Designing a nanobody against ribosomal protein S10

The target is ribosomal protein S10 from an unclassified Nitzschia: MEEIIVNRVRVRIESYNHRSLNFAQKYIINTLKISSKILFINLISLPMTKKIYCVLRSPHVDKDSREHFEIRTHKRILDIYYNSKFNIVNFFDFINLNLSPEIFFRVIAI

The starting nanobody, numbered sequentially along the chain, was: QVQLQESGGGLVQPGGSLRLSCAASGTSYKLIEAGWYRQAPGKERELVASITYRGTANYAESVEGRFTISRDNVKNTLYLQMNSLKPEDTAMYYCRDEFTESWGQGTQVTVSS

Co-folded model of the target and the binder:
């Protein structure tokens, strides 16, 4: 039997910008699919996190002058299954250098 | 699909030098991992040198110290500087995009004594 060793890596991408995250996700997946050494890719969307900030608009008599700002963090996980001959480290170097700075890219062991 | 075009081959005397070029074309595709291979008549194609995106190079033992692989990521071009050429370096030289597994058409290098 032919010896085929399947490796798995988990990648986490996050962004404050939902559109940029969608573009990065598609870019990563489409680039990976060009290679025959990629067996499959599993996408997992994580719950968005919100942080809400409360600031006073001006020194007024009541609390009705308060404003709320929110920052949303969008999150995705990609599980990449690949042939052991695929140079995954080189691919991550390529991605890190070519992704928008709005994208937080991390490799999670296992 | 990426298209690869080699150039720079030719006839050279032993001890001479040549510089091969491989231009990769495709609208926004960049070479991720690439290498130079060669095939002498009656032999199988063999790896000569490879290079990663960040520029880490590997060489076949037979060419180490004489050949230098490099890349220009702005021009999307791969180079092979061949110095101290020997008759045994005579072959058809091909560039390969290791990521897409695409081959160029090849350029002939002949080292004639």
């Amino acid at each position: 039997m032919e010896e085929i060793i399947v490796n798995r890596v988990r990648v986490r991408i996050e962004s404050y910008n939902h559109r940029s995250l969608n573009f990065a996700q598609k870019y990563i997946i489409n680039t990976l699919k060009i290679s025959s050494k990629i067996l499959f890719i599993n996408l997992i969307s994580l719950p968005m996190t919100k942080k809400i900030y409360c600031v006073l608009r001006s020194p007024h008599v009541d609390k009705d002058s308060r404003e709320h700002f929110e920052i949303r963090t969008h999150k995705r996980i990609l599980d990449i299954y690949y042939n052991s001959k695929f140079n995954i480290v080189n691919f991550f170097d390529f991605i890190n250098l070519n992704l928008s700075p709005e994208i937080f890219f991390r490799v999670i062991a296992i | 699909q990426v298209q690869l075009q080699e150039s720079g081959g030719g006839l050279v005397q032993p001890g001479g030098s040549l510089r091969l070029s491989c231009a990769a074309s495709g609208t926004s595709y960049k070479l991720i991992e690439a290498g130079w291979y060669r095939q002498a008549p009656g032999k199988e194609r063999e790896l000569v040198a490879s290079i990663t995106y960040r520029g880490t190079a590997n060489y076949a033992e037979s060419v180490e110290g004489r050949f230098t692989i490099s890349r220009d990521n702005v021009k999307n071009t791969l180079y092979l500087q061949m110095n101290s050429l020997k008759p045994e370096d005579t072959a058809m030289y091909y560039c390969r995009d290791e990521f897409t597994e695409s081959w160029g058409q090849g350029t002939q290098v002949t080292v004639s004594s």

All structures and binding outcomes here are computational predictions, and none was measured.

Round 1 changed the nanobody's I to T at position 32, Y to R at 53 and F to I at 99, and the modelled interaction got much weaker. In the starting baseline, I32 (CDR1) and Y53 (CDR2) lay against the target's F94, while F99 (CDR3) nestled among the target's T31, I34, S35, F86 and F91. The variant could not be placed reliably, perhaps because it gave up so much hydrophobic surface.

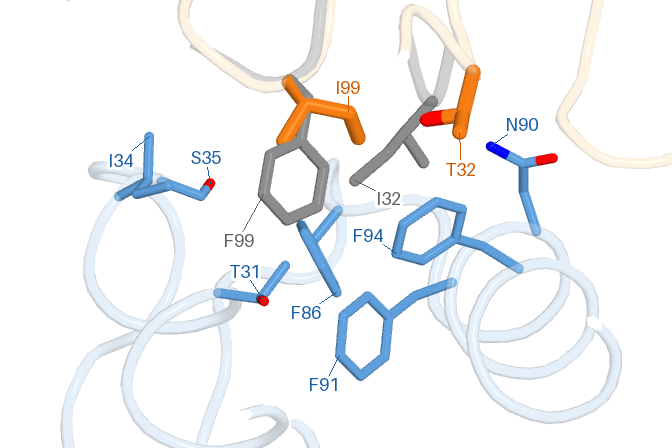
F to I at 99 and I to T at 32, overlaid on the earlier pose near target F86, F91 and F94, with old side chains gray, new ones orange and target residues blue. The close-ups each come from a single predicted structure, whose polar contacts are dashed; the text counts only contacts that most of the models share.

Round 2 tried I to L at position 32, R to Q at 54 and F to L at 99, and ranked far lower, with no dependable pose. Nanobody R54 had formed a salt bridge with target D93, which neutral glutamine cannot do, though the two reshaped hydrophobic side chains could also have been responsible.

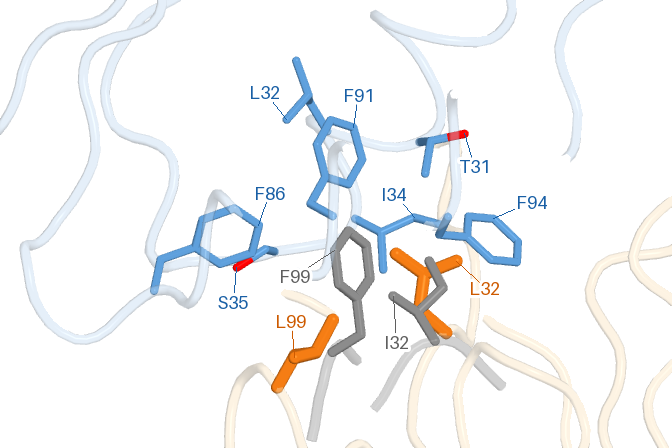
F to L at 99 and I to L at 32, with target I34, F86, F91 and F94.

A single substitution in round 3, T to L at position 100, was predicted to diminish binding sharply. This CDR3 threonine had rested on target I34. Leucine would seem a natural partner for isoleucine, but the model found no convincing arrangement, and the contacts did not explain why.

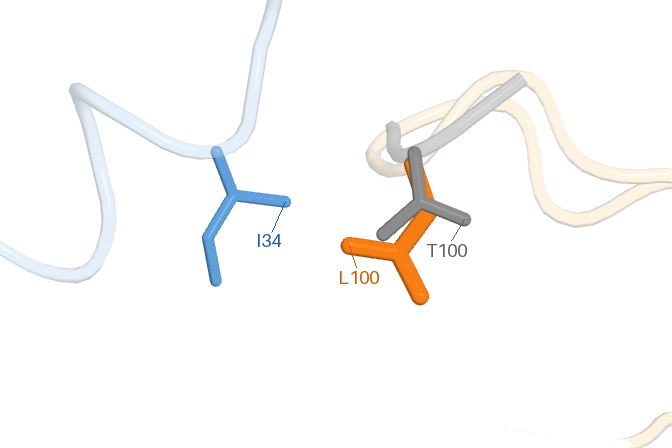
T to L at 100, overlaid on the earlier pose beside target I34.

Round 4 paired Y to L at position 29 with Y to W at 53. The modelled interaction became much weaker and its geometry uncertain. Nanobody Y29 had only grazed target I34, whereas Y53 touched target F94 and L97 and hydrogen-bonded to N98. Tryptophan is bulkier and lacks the hydroxyl, so it may have fitted poorly.

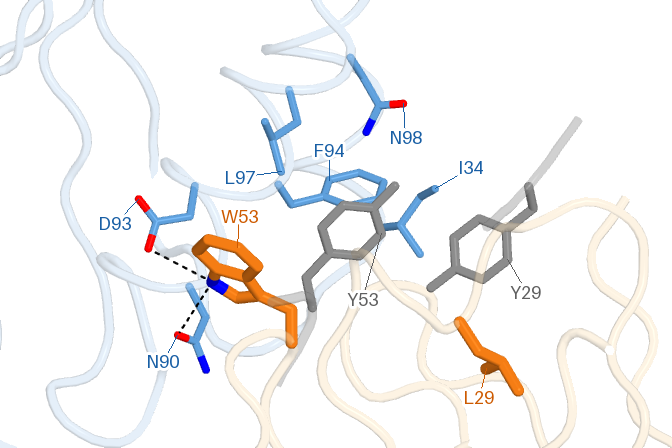
Y to W at 53 and Y to L at 29, with target I34, F94, L97 and N98.

In round 5, E to Q at position 33 ranked lower. The nanobody's glutamate had only brushed target N87 and N90, yet the variant had no trustworthy pose. Glutamine is similar in size, so the charge may have mattered in a way those faint contacts did not reveal.

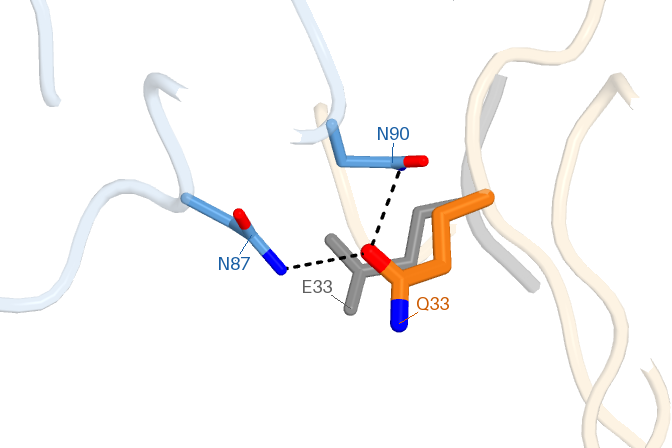
E to Q at 33, with target N87 and N90.

Round 6 combined N to D at position 58, F to Y at 99 and T to L at 100, and the modelled interaction got stronger. Nanobody Y99 kept the phenylalanine's packing and added a hydrogen bond to the backbone of target T31, presumably through its hydroxyl. L100 still lay on target I34, and position 58 had no lasting contact before or after. The new bond was a plausible source of the gain, though not tested separately. All three substitutions entered the baseline.

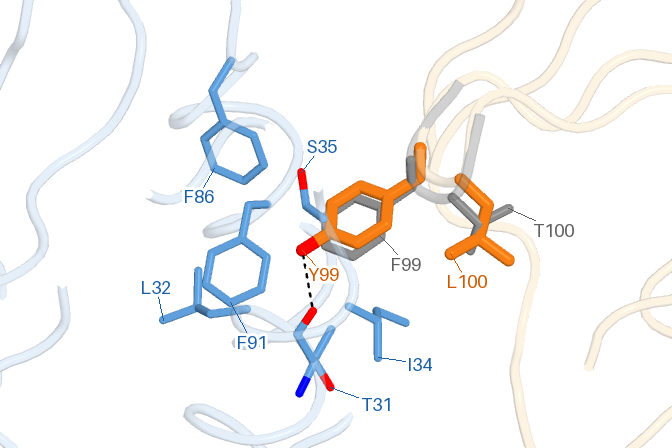
F to Y at 99 and T to L at 100, with target T31, I34, F86 and F91.

Round 7 made K to L at position 30, A to T at 57 and Y to L at 99, which was predicted to diminish binding greatly and left the pose unresolved. Nanobody K30 had touched target F94 and hydrogen-bonded to N98, while A57 had no persistent contact. Leucine side chains could reproduce neither that bond nor the one from Y99, which may explain the drop.

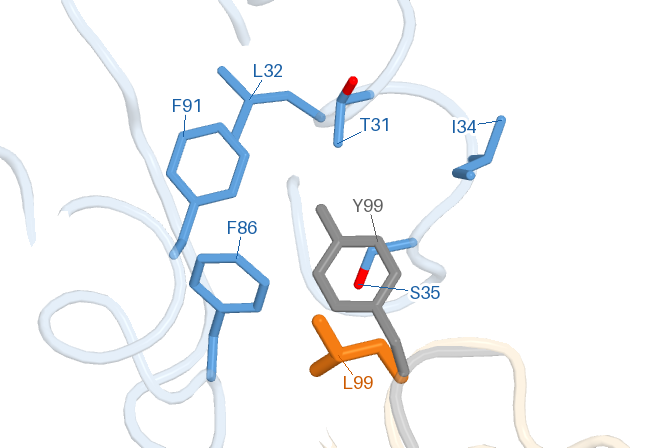
Y to L at 99, overlaid on the earlier pose near target T31, F86 and F91.

With Y to L at position 29 and Y to I at 99, round 8 ranked far below the baseline. Both tyrosines had been packing against target I34, and the variant had no reliable placement. Short, branched isoleucine probably could not span the patch that the ring at 99 had covered, although the change at 29 could have contributed.

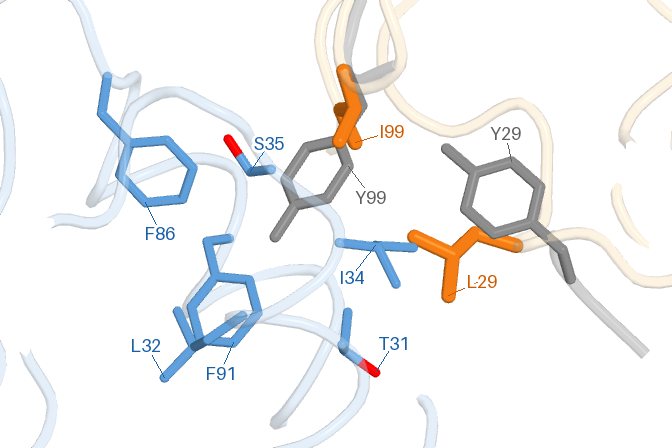
Y to I at 99 and Y to L at 29, overlaid on the earlier pose near target I34, F86 and F91.

Round 9 changed Y to N at position 29 and T to R at 56, and was predicted to boost binding. Nanobody N29 gave up the tyrosine's contact with target I34, and position 56 engaged the target consistently in neither form. The contacts did not account for the gain, but a ring at 29 appeared dispensable. Both substitutions were carried forward.

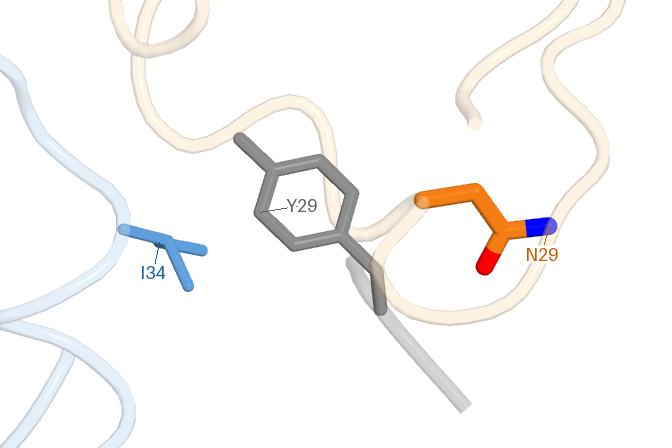
Y to N at 29, with target I34.

Round 10 introduced S to V at position 28, R to K at 54 and L to P at 100. The modelled interaction got far weaker, with no settled pose. Nanobody S28 had skimmed target I34, and L100 had rested on it. Lysine kept the charge at 54 but might have paired less well with target D93, while proline could have distorted CDR3.

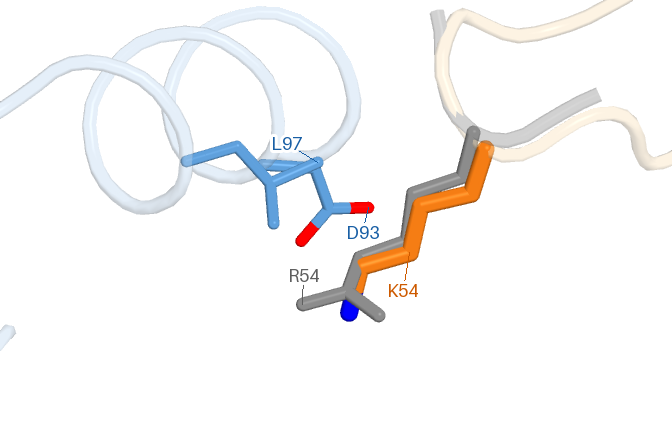
R to K at 54, with target D93 and L97.

In round 11, L to T at position 100 ranked higher, and the restored threonine joined the baseline. It packed on target I34 just as leucine had, and the gain came despite nanobody E101 losing a salt bridge with target K37. The contacts offered no clear reason, but together with round 3 this suggested that the smaller, polar residue suited the loop better.

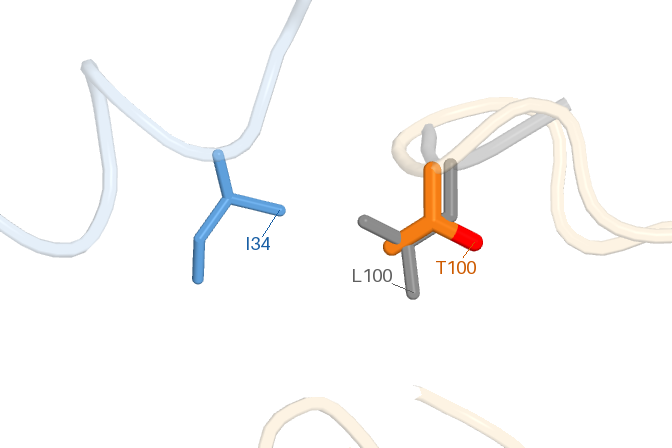
L to T at 100, with target I34.

Round 12, I to V at position 32 with Y to S at 99, was predicted to diminish binding substantially. The model could not position this variant with confidence. Both side chains shrank, probably leaving less to pack against target F94 on one side and target F86 and F91 on the other. Serine kept a hydroxyl but had little of tyrosine's reach.

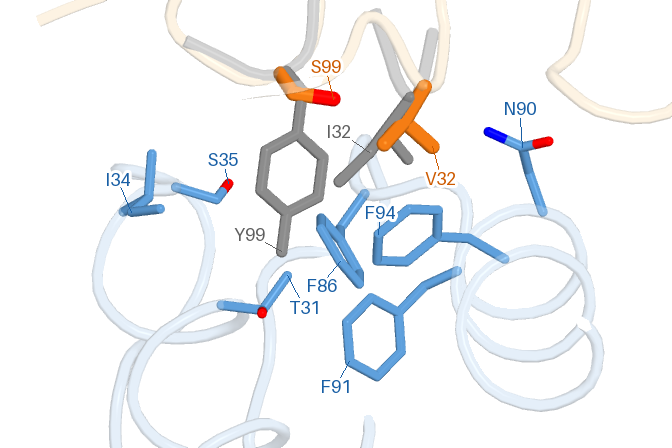
Y to S at 99 and I to V at 32, overlaid on the earlier pose near target F86, F91 and F94.

For S to R at position 28 in round 13, the modelled interaction got weaker. Arginine kept the serine's contact with target I34 and also reached target N30, but nanobody E101 lost its hydrogen bond to target S36. The long side chain may have shifted the fit, costing more than it added.

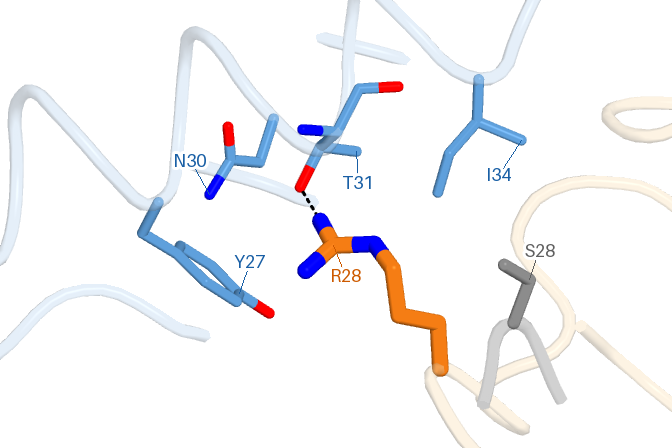
S to R at 28, with target Y27, N30, T31 and I34.

Round 14 changed Y to F at position 53, Y to R at 99 and T to R at 100, and ranked much lower, without a credible pose. Phenylalanine lacked the hydroxyl that presumably bonded to target N98, and the arginines brought charge to the largely nonpolar patch around target I34. Either could have hurt.

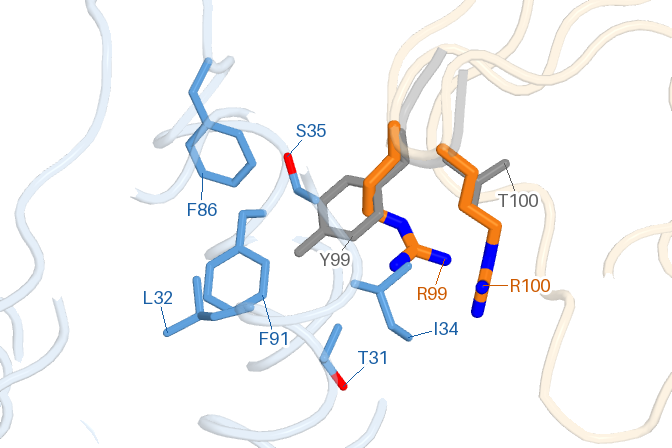
Y to R at 99 and T to R at 100, overlaid on the earlier pose near target I34, F86 and F91.

Round 15 tested Y to W at position 53 alone, and it was predicted to diminish binding. Nanobody W53 retained the backbone hydrogen bond to target N90 and the packing on F94, but lost the contact with L97 and the bond to N98. Tyrosine's shape and hydroxyl seemed to serve this helix better than a larger ring did.

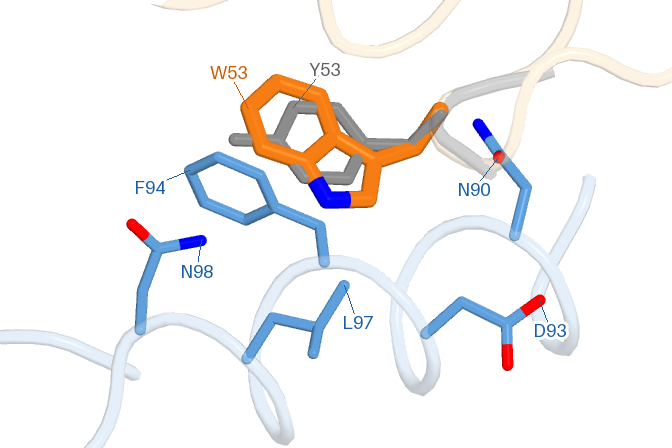
Y to W at 53, with target N90, F94, L97 and N98.

Round 16 paired T to V at position 52 with Y to W at 99, and the modelled interaction weakened greatly, leaving the placement in doubt. Nanobody T52 had made only glancing contact with target N90. Tryptophan may have been too broad for the site at 99, and it lacked the hydroxyl, but the valine's part could not be separated out.

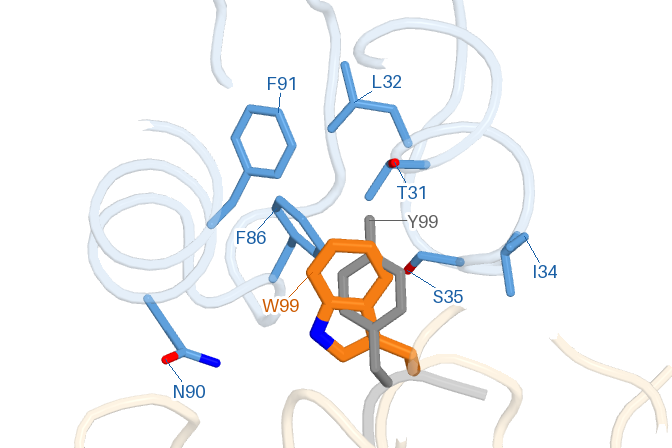
Y to W at 99, with target T31, I34, F86 and F91.

The best design was the baseline from round 11. It carried Y to N at position 29, T to R at 56, N to D at 58 and F to Y at 99. It ranked far higher than the start, with a moderately confident predicted interface.

Its sequence was: QVQLQESGGGLVQPGGSLRLSCAASGTSNKLIEAGWYRQAPGKERELVASITYRGRADYAESVEGRFTISRDNVKNTLYLQMNSLKPEDTAMYYCRDEYTESWGQGTQVTVSS

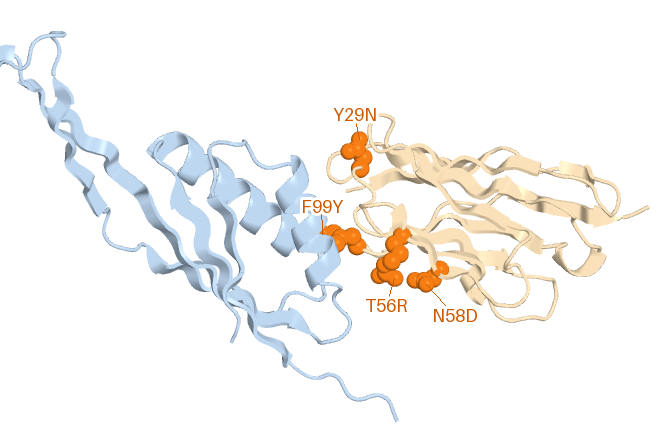
The whole final complex, with the target pale blue, the nanobody pale orange and side chains that differ from the start as orange spheres.

For this target, the predictions favor two tyrosine anchors. Nanobody Y99 covers the patch formed by target T31, I34, S35, F86 and F91 and bonds to the T31 backbone. Nanobody Y53 lies on target F94 and L97 and bonds to N98. Around them, the favored design has K30 and hydrophobic I32 against target F94, backbone bonds from 32 and 53 to target N90, and positively charged R54 paired with target D93. Small polar S28 and T100 sit against target I34, and E101 bonds to target S36.

The clearest things to avoid, each predicted to diminish binding on its own, are arginine at nanobody position 28, glutamine at 33, tryptophan at 53 and leucine at 100. Every variant with something other than tyrosine or phenylalanine at 99 also ranked far lower, though always alongside other substitutions.